User: The target is small ribosomal subunit protein uS17 from Chloroflexota.

Target sequence: MKKKPKSLVGRVVSDKMDKTVIVVVERLQQHRFYGKVIRNVKRYKAHDEENDSHTGDLVRIEESRPLSKEKRWTVAEILERSK

Starting nanobody: EVQLLESGGGLVQPGGSLRLSCAASGFTVYDYSMSWVRQAPGKGPEWVSGIEANSDDTYYADSVQGRFTISRDNSKNTLYLQMNSLRAEDTAVYYCARLLTLYDSSGNPEYYEASRGQGTLVTVSS

This is the structural model for those sequences.
Amino acid sequence: MKKKPKSLVGRVVSDKMDKTVIVVVERLQQHRFYGKVIRNVKRYKAHDEENDSHTGDLVRIEESRPLSKEKRWTVAEILERSK
Amino acid sequence: EVQLLESGGGLVQPGGSLRLSCAASGFTVYDYSMSWVRQAPGKGPEWVSGIEANSDDTYYADSVQGRFTISRDNSKNTLYLQMNSLRAEDTAVYYCARLLTLYDSSGNPEYYEASRGQGTLVTVSS
């Protein structure tokens, strides 16, 4: 039985490194004890082999085997390009 | 190009009412979960209300339940927030946000902010 890699959606805030982007992921999660919606914001370093995603783009990143100690995510899809 | 433009903010006395609008372009409002988020001066953003994609299901933060109503008008591609019984603590910049939904391994939705507008200021003061 295959597990799907975990995915997150976020916006590229830095594309200055070779094959690496910084993605800010902002999600809304329901707090299990109170039924309350909690806003969670985190930054992720994601691999972008082709240097195809750029600052402002909305991307889906997937959990991947570590490409380095700090890169455990890969850009899987560019959902919306910044103009 | 996806754009969200909030309007309807202003100065209002405690107990008063305002209706915020969020005119959307570049996407169909009904097709996405949408939310209102507010940010008071010197504080972090706070989720206020949401409306589910392809549905009339609405959700509210405890702090606004019973006072605020989220709605949309599909013919105008516009999201609304009706704010009644306003209090000083409601003073904030209000943002409209378009959400994308992913499902976790258990089938539960997770909402990700895809776009937000520049906001509209609501000041509740005597």

Expert: The structures and binding effects here are model predictions, so experiments might show something different.

User: Numbering sequentially along each chain, what does R to W at position 98 of the binder do?

Expert: Computed binding goes down sharply. R98, in the CDR3 loop, forms a salt bridge with target E80. Tryptophan has no charge to pair with that glutamate, a likely reason for the drop, though the model cannot place this design with confidence.

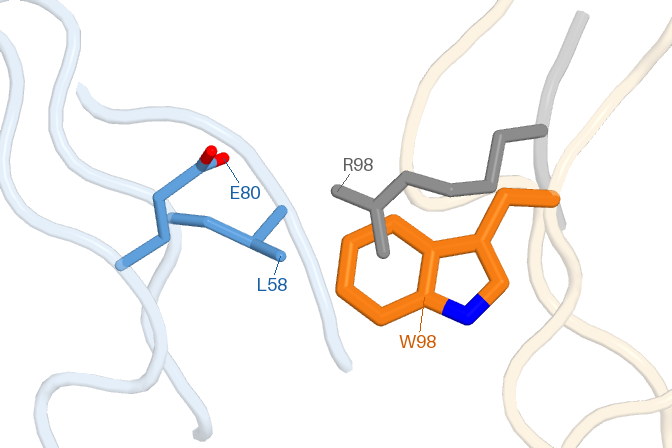
R to W at position 98, with the old side chain in gray, the new one in orange, and target L58 and E80 in blue. Here and below, any dashes link polar atoms that lie close in one sampled model; some don't hold up in repeat predictions, and the text doesn't count them.

User: What about Y to M at position 111?

Expert: It ranks worse than the parent. Y111, also in CDR3, makes a backbone-to-backbone hydrogen bond with target L28. Methionine could in principle keep that bond, but its flexible side chain may support the loop less well. With no reliable pose, that remains a guess.

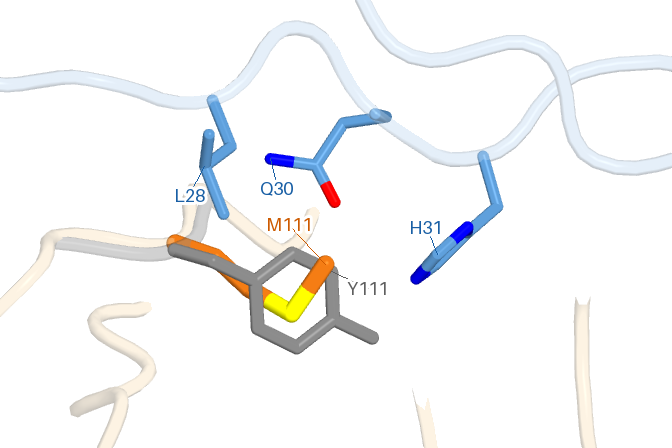
Y to M at position 111, beside target L28, Q30 and H31.

User: And L to V at position 99?

Expert: This mutation is expected to hurt badly. In the parent, CDR3 residue L99 rests against target L28. Valine is also hydrophobic but shorter, so it may fail to reach that partner. Its actual contacts are uncertain.

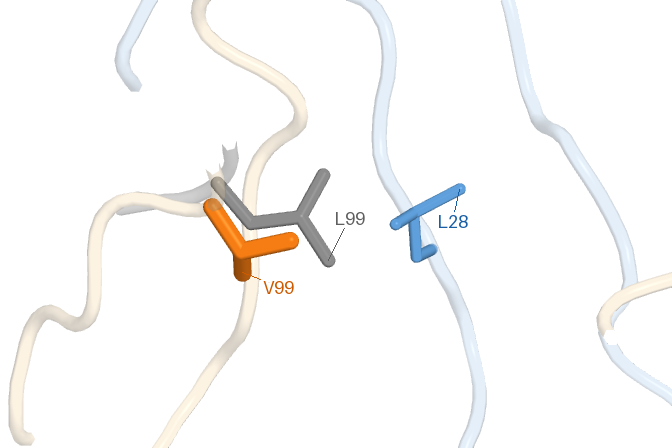
L to V at position 99, with target L28.

User: How does Y to F at position 112 fare?

Expert: Computed binding goes up, and this design becomes the parent. Both rings sit against target L8, V9, V25 and R27 from the same CDR3 position. Since that patch is largely hydrophobic, it plausibly prefers a ring without tyrosine's hydroxyl, which is costly to bury without a partner.

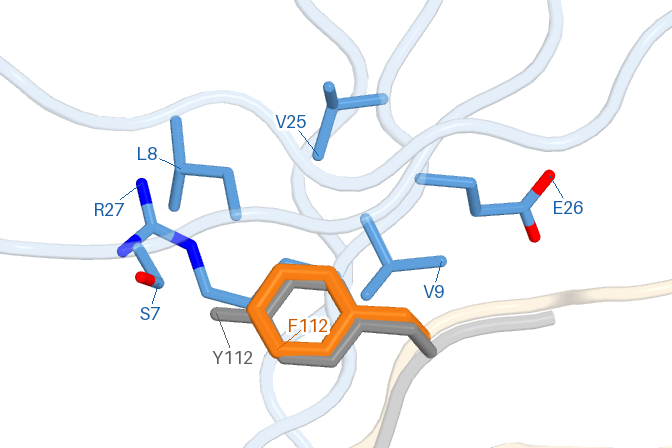
Y to F at position 112, among target S7, L8, V9, V25, E26 and R27.

User: With F112 in the binder, what does A to H at position 114 do?

Expert: The predicted effect is strongly negative. A114, in CDR3, hydrogen bonds through its backbone to target R11 and nestles against target L58. The histidine design has no dependable pose, and its ring may be too large for the space a methyl group occupies.

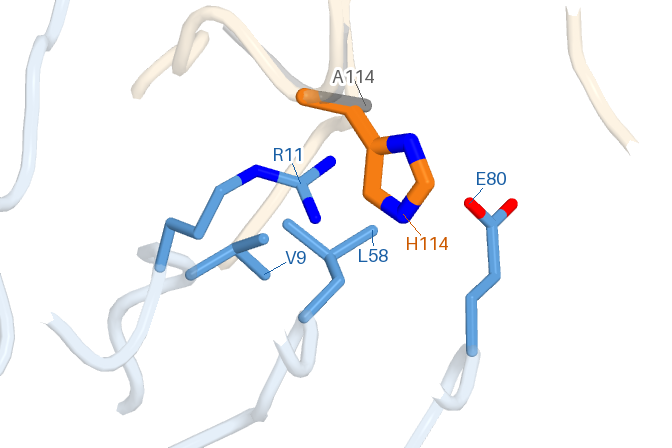
A to H at position 114, overlaid on the parent's pose, with target V9, R11, L58 and E80.

User: And A to Y at position 114?

Expert: That also ranks far worse. The model cannot say whether alanine's contacts with target R11 and L58 survive. Tyrosine is bigger still than histidine, which fits the idea that room here is limited.

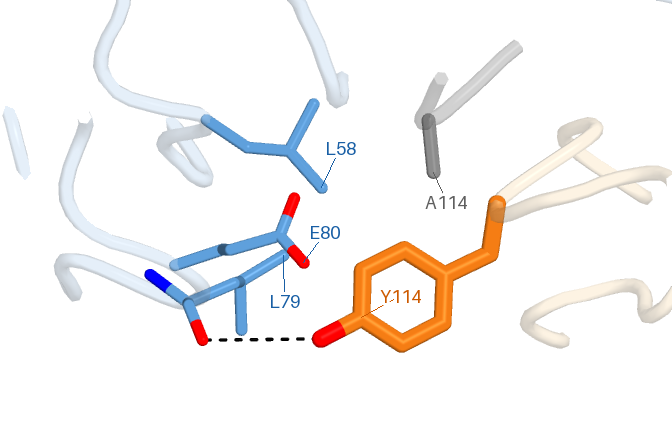
A to Y at position 114, near target L58, L79 and E80.

User: What happens with L to T at position 102?

Expert: Computed binding goes down steeply. L102, in CDR3, lies across target S7, L8 and V9. Threonine is smaller and more polar, so it probably covers this stretch of strand poorly, although where it sits is unresolved.

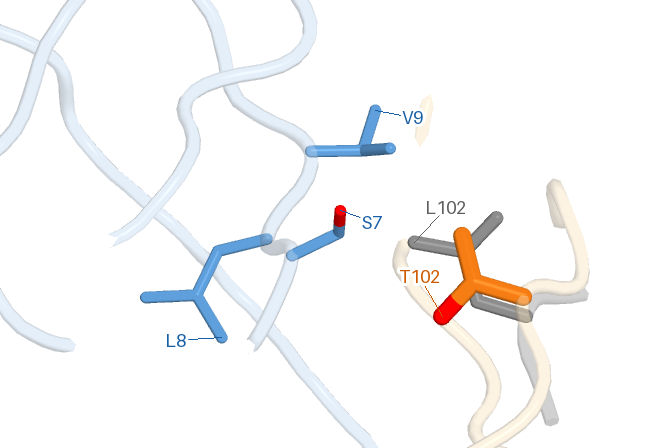
L to T at position 102, alongside target S7, L8 and V9.

User: How about Y to H at position 111?

Expert: It ranks about level with the parent, so Y111 stays. In this parent the tyrosine both packs against target L28 and shares a backbone hydrogen bond with it. Histidine keeps the bond and gives up the packing, suggesting that the packing is dispensable and another flat ring can serve.

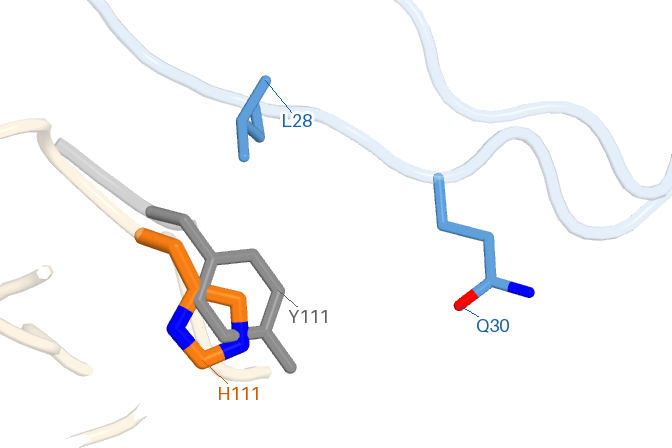
Y to H at position 111, with target L28 and Q30.

User: What does A to T at position 114 do?

Expert: The predicted effect is neutral, and the parent keeps alanine. Threonine preserves the backbone hydrogen bond to target R11 and the contact with target L58, while binder S115 gains a hydrogen bond to R11 without evident benefit. The position seems to accept a small side chain far more readily than a ring.

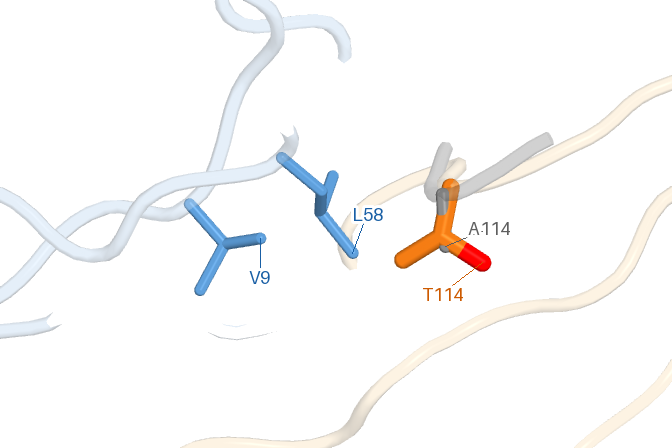
A to T at position 114, next to target V9 and L58.

User: And E to Y at position 110?

Expert: This design is far inferior by the score. E110, in CDR3, forms a salt bridge with target R27, which neutral tyrosine cannot replace. The ring's bulk might add to the cost, but the modelled complex is too uncertain to tell.

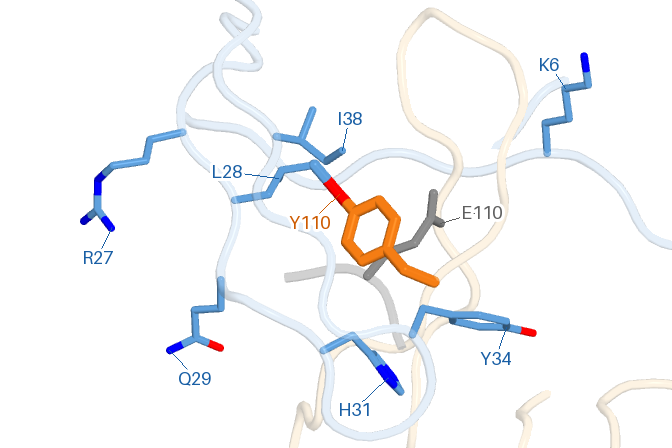
E to Y at position 110, with target residues including K6, R27, L28 and Q29.

User: What about E to L at position 110?

Expert: It is expected to hurt, though less than tyrosine. Leucine only grazes target R27, and the salt bridge is gone. Both uncharged replacements rank below glutamate, which points to the negative charge as the useful feature.

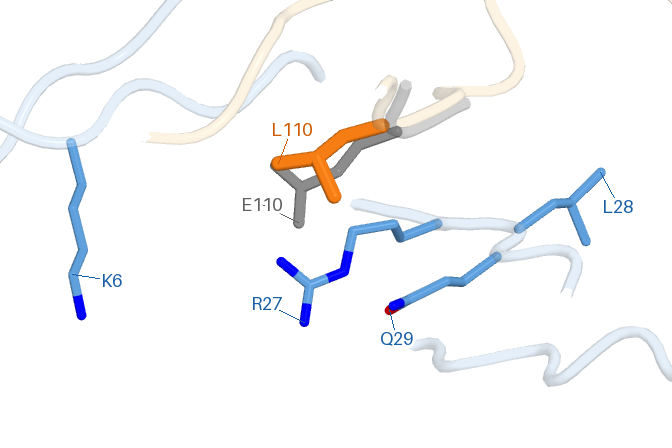
E to L at position 110, near target K6, R27, L28 and Q29.

User: How does Y to V at position 111 compare with the parent?

Expert: It ranks worse. Valine retains both the backbone hydrogen bond and the packing with target L28, so the contacts do not explain the drop. With histidine tolerated and methionine and valine disfavored, this position may prefer an aromatic ring.

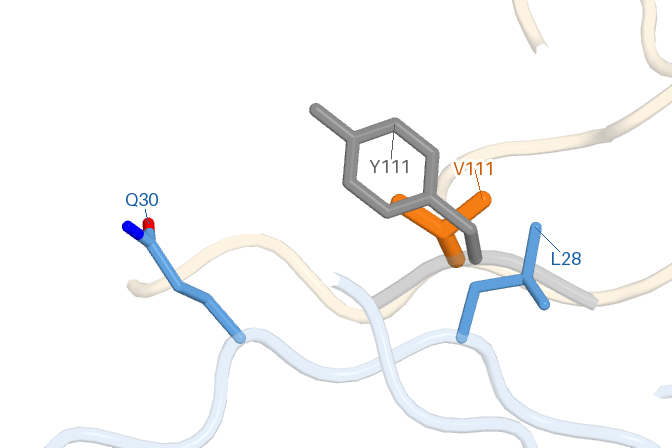
Y to V at position 111, beside target L28 and Q30.

User: What does E to L at position 113 do?

Expert: The predicted effect is positive, and the mutation joins F112 in the new parent. E113, in CDR3, pairs its backbone with that of target E26 and packs against it, bringing two negative charges together. Leucine keeps the hydrogen bond and the packing, so relief of that repulsion probably explains the gain. Meanwhile, binder framework residue R116 loses both its salt bridge with target E26 and its unfavorable closeness to target R39.

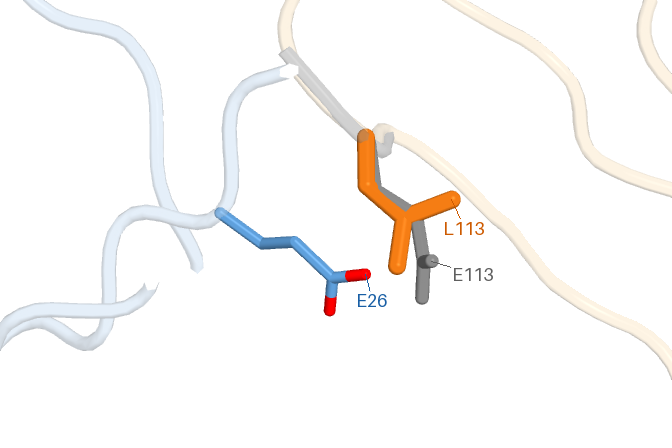
E to L at position 113, with target E26.

User: And S to W at position 115?

Expert: Computed binding goes down a long way. S115, in CDR3, hardly reaches target R11, whereas tryptophan presses against target L58 and E80 and hydrogen bonds to the latter. Binder L113 also picks up contact with target L28. However, binder R98 loses its salt bridge with E80, and that loss may outweigh all the added contacts.

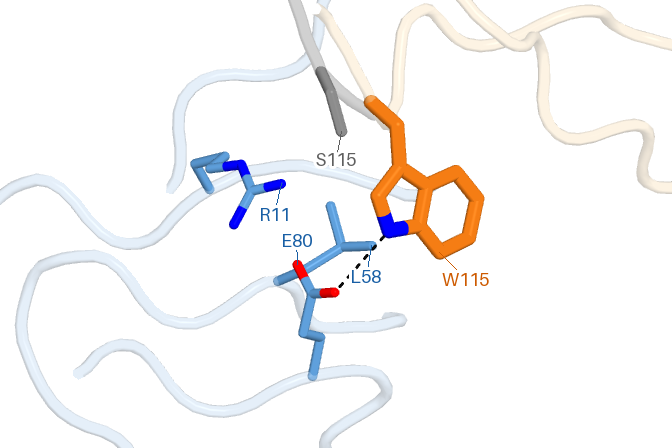
S to W at position 115, among target R11, L58 and E80.

User: What about L to W at position 100?

Expert: This mutation is expected to help, and it is carried into the parent. L100, in CDR3, only brushes target V9, L58 and L79, while tryptophan packs against them. Its broad ring appears to cover a hydrophobic patch that leucine leaves mostly unused.

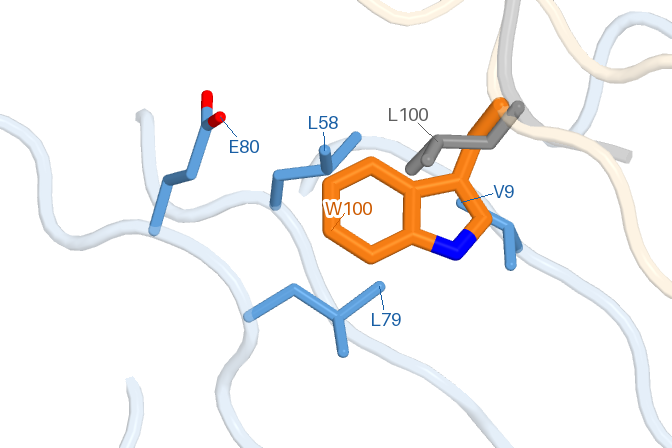
L to W at position 100, with target V9, L58, L79 and E80.

User: How does F to W at position 112 fare?

Expert: It ranks far worse, so F112 stays. Tryptophan touches the same target residues, L8, V9, V25 and R27, but contacts shift elsewhere. Binder P45 trades target R39 for I38, which binder V37 now also touches. Binder W47 loses target V37, and binder L102 trades target S7 for R60. The larger ring may be nudging the whole nanobody out of position.

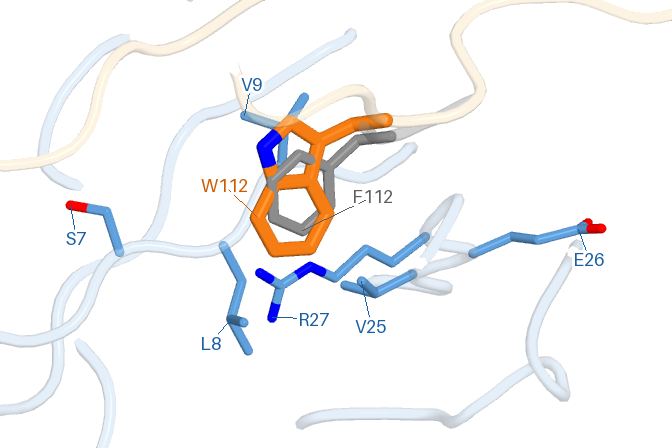
F to W at position 112, among target S7, L8, V9, V25, E26 and R27.

User: Which design is best overall?

Expert: It is the one combining Y to F at position 112, E to L at position 113 and L to W at position 100. It ranks far better than the start, and its interface is predicted with moderate confidence.

Final sequence: EVQLLESGGGLVQPGGSLRLSCAASGFTVYDYSMSWVRQAPGKGPEWVSGIEANSDDTYYADSVQGRFTISRDNSKNTLYLQMNSLRAEDTAVYYCARLWTLYDSSGNPEYFLASRGQGTLVTVSS

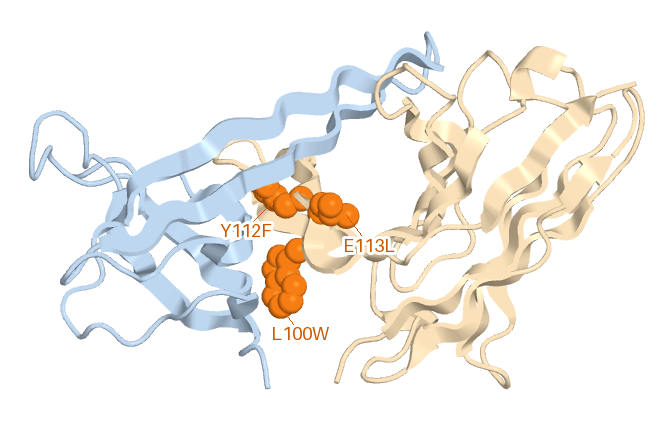
The whole final complex, with the target in pale blue, the binder in pale orange and the side chains that differ from the start as orange spheres.

User: What does this target want from a binder?

Expert: The predictions favor a CDR3 that lies along the target's strands. Binder residues 111, 113 and 114 make backbone hydrogen bonds to target L28, E26 and R11, respectively. Outside that loop, binder P45, W47 and Y59 rest against target R39, V37 and R32.

They also favor hydrophobic side chains sized to each patch: tryptophan at 100 for target V9, L58 and L79, phenylalanine at 112 for target L8, V9 and V25, leucine at 99 for target L28, and leucine at 102 for target S7 to V9. Charges are best matched to their neighbors, with arginine at 98 facing target E80, glutamate at 110 facing target R27, and an uncharged leucine at 113 beside target E26. Position 111 does best with tyrosine or histidine, and 114 with alanine or threonine.

The changes expected to hurt are shortening the leucines at 99 or 102, removing the salt bridges at 98 or 110, and placing a negative charge at 113. The predictions also disfavor a hydroxyl or larger ring at 112, a ring at 114 and tryptophan at 115, so extra bulk seems useful only where it fills free space without displacing existing contacts.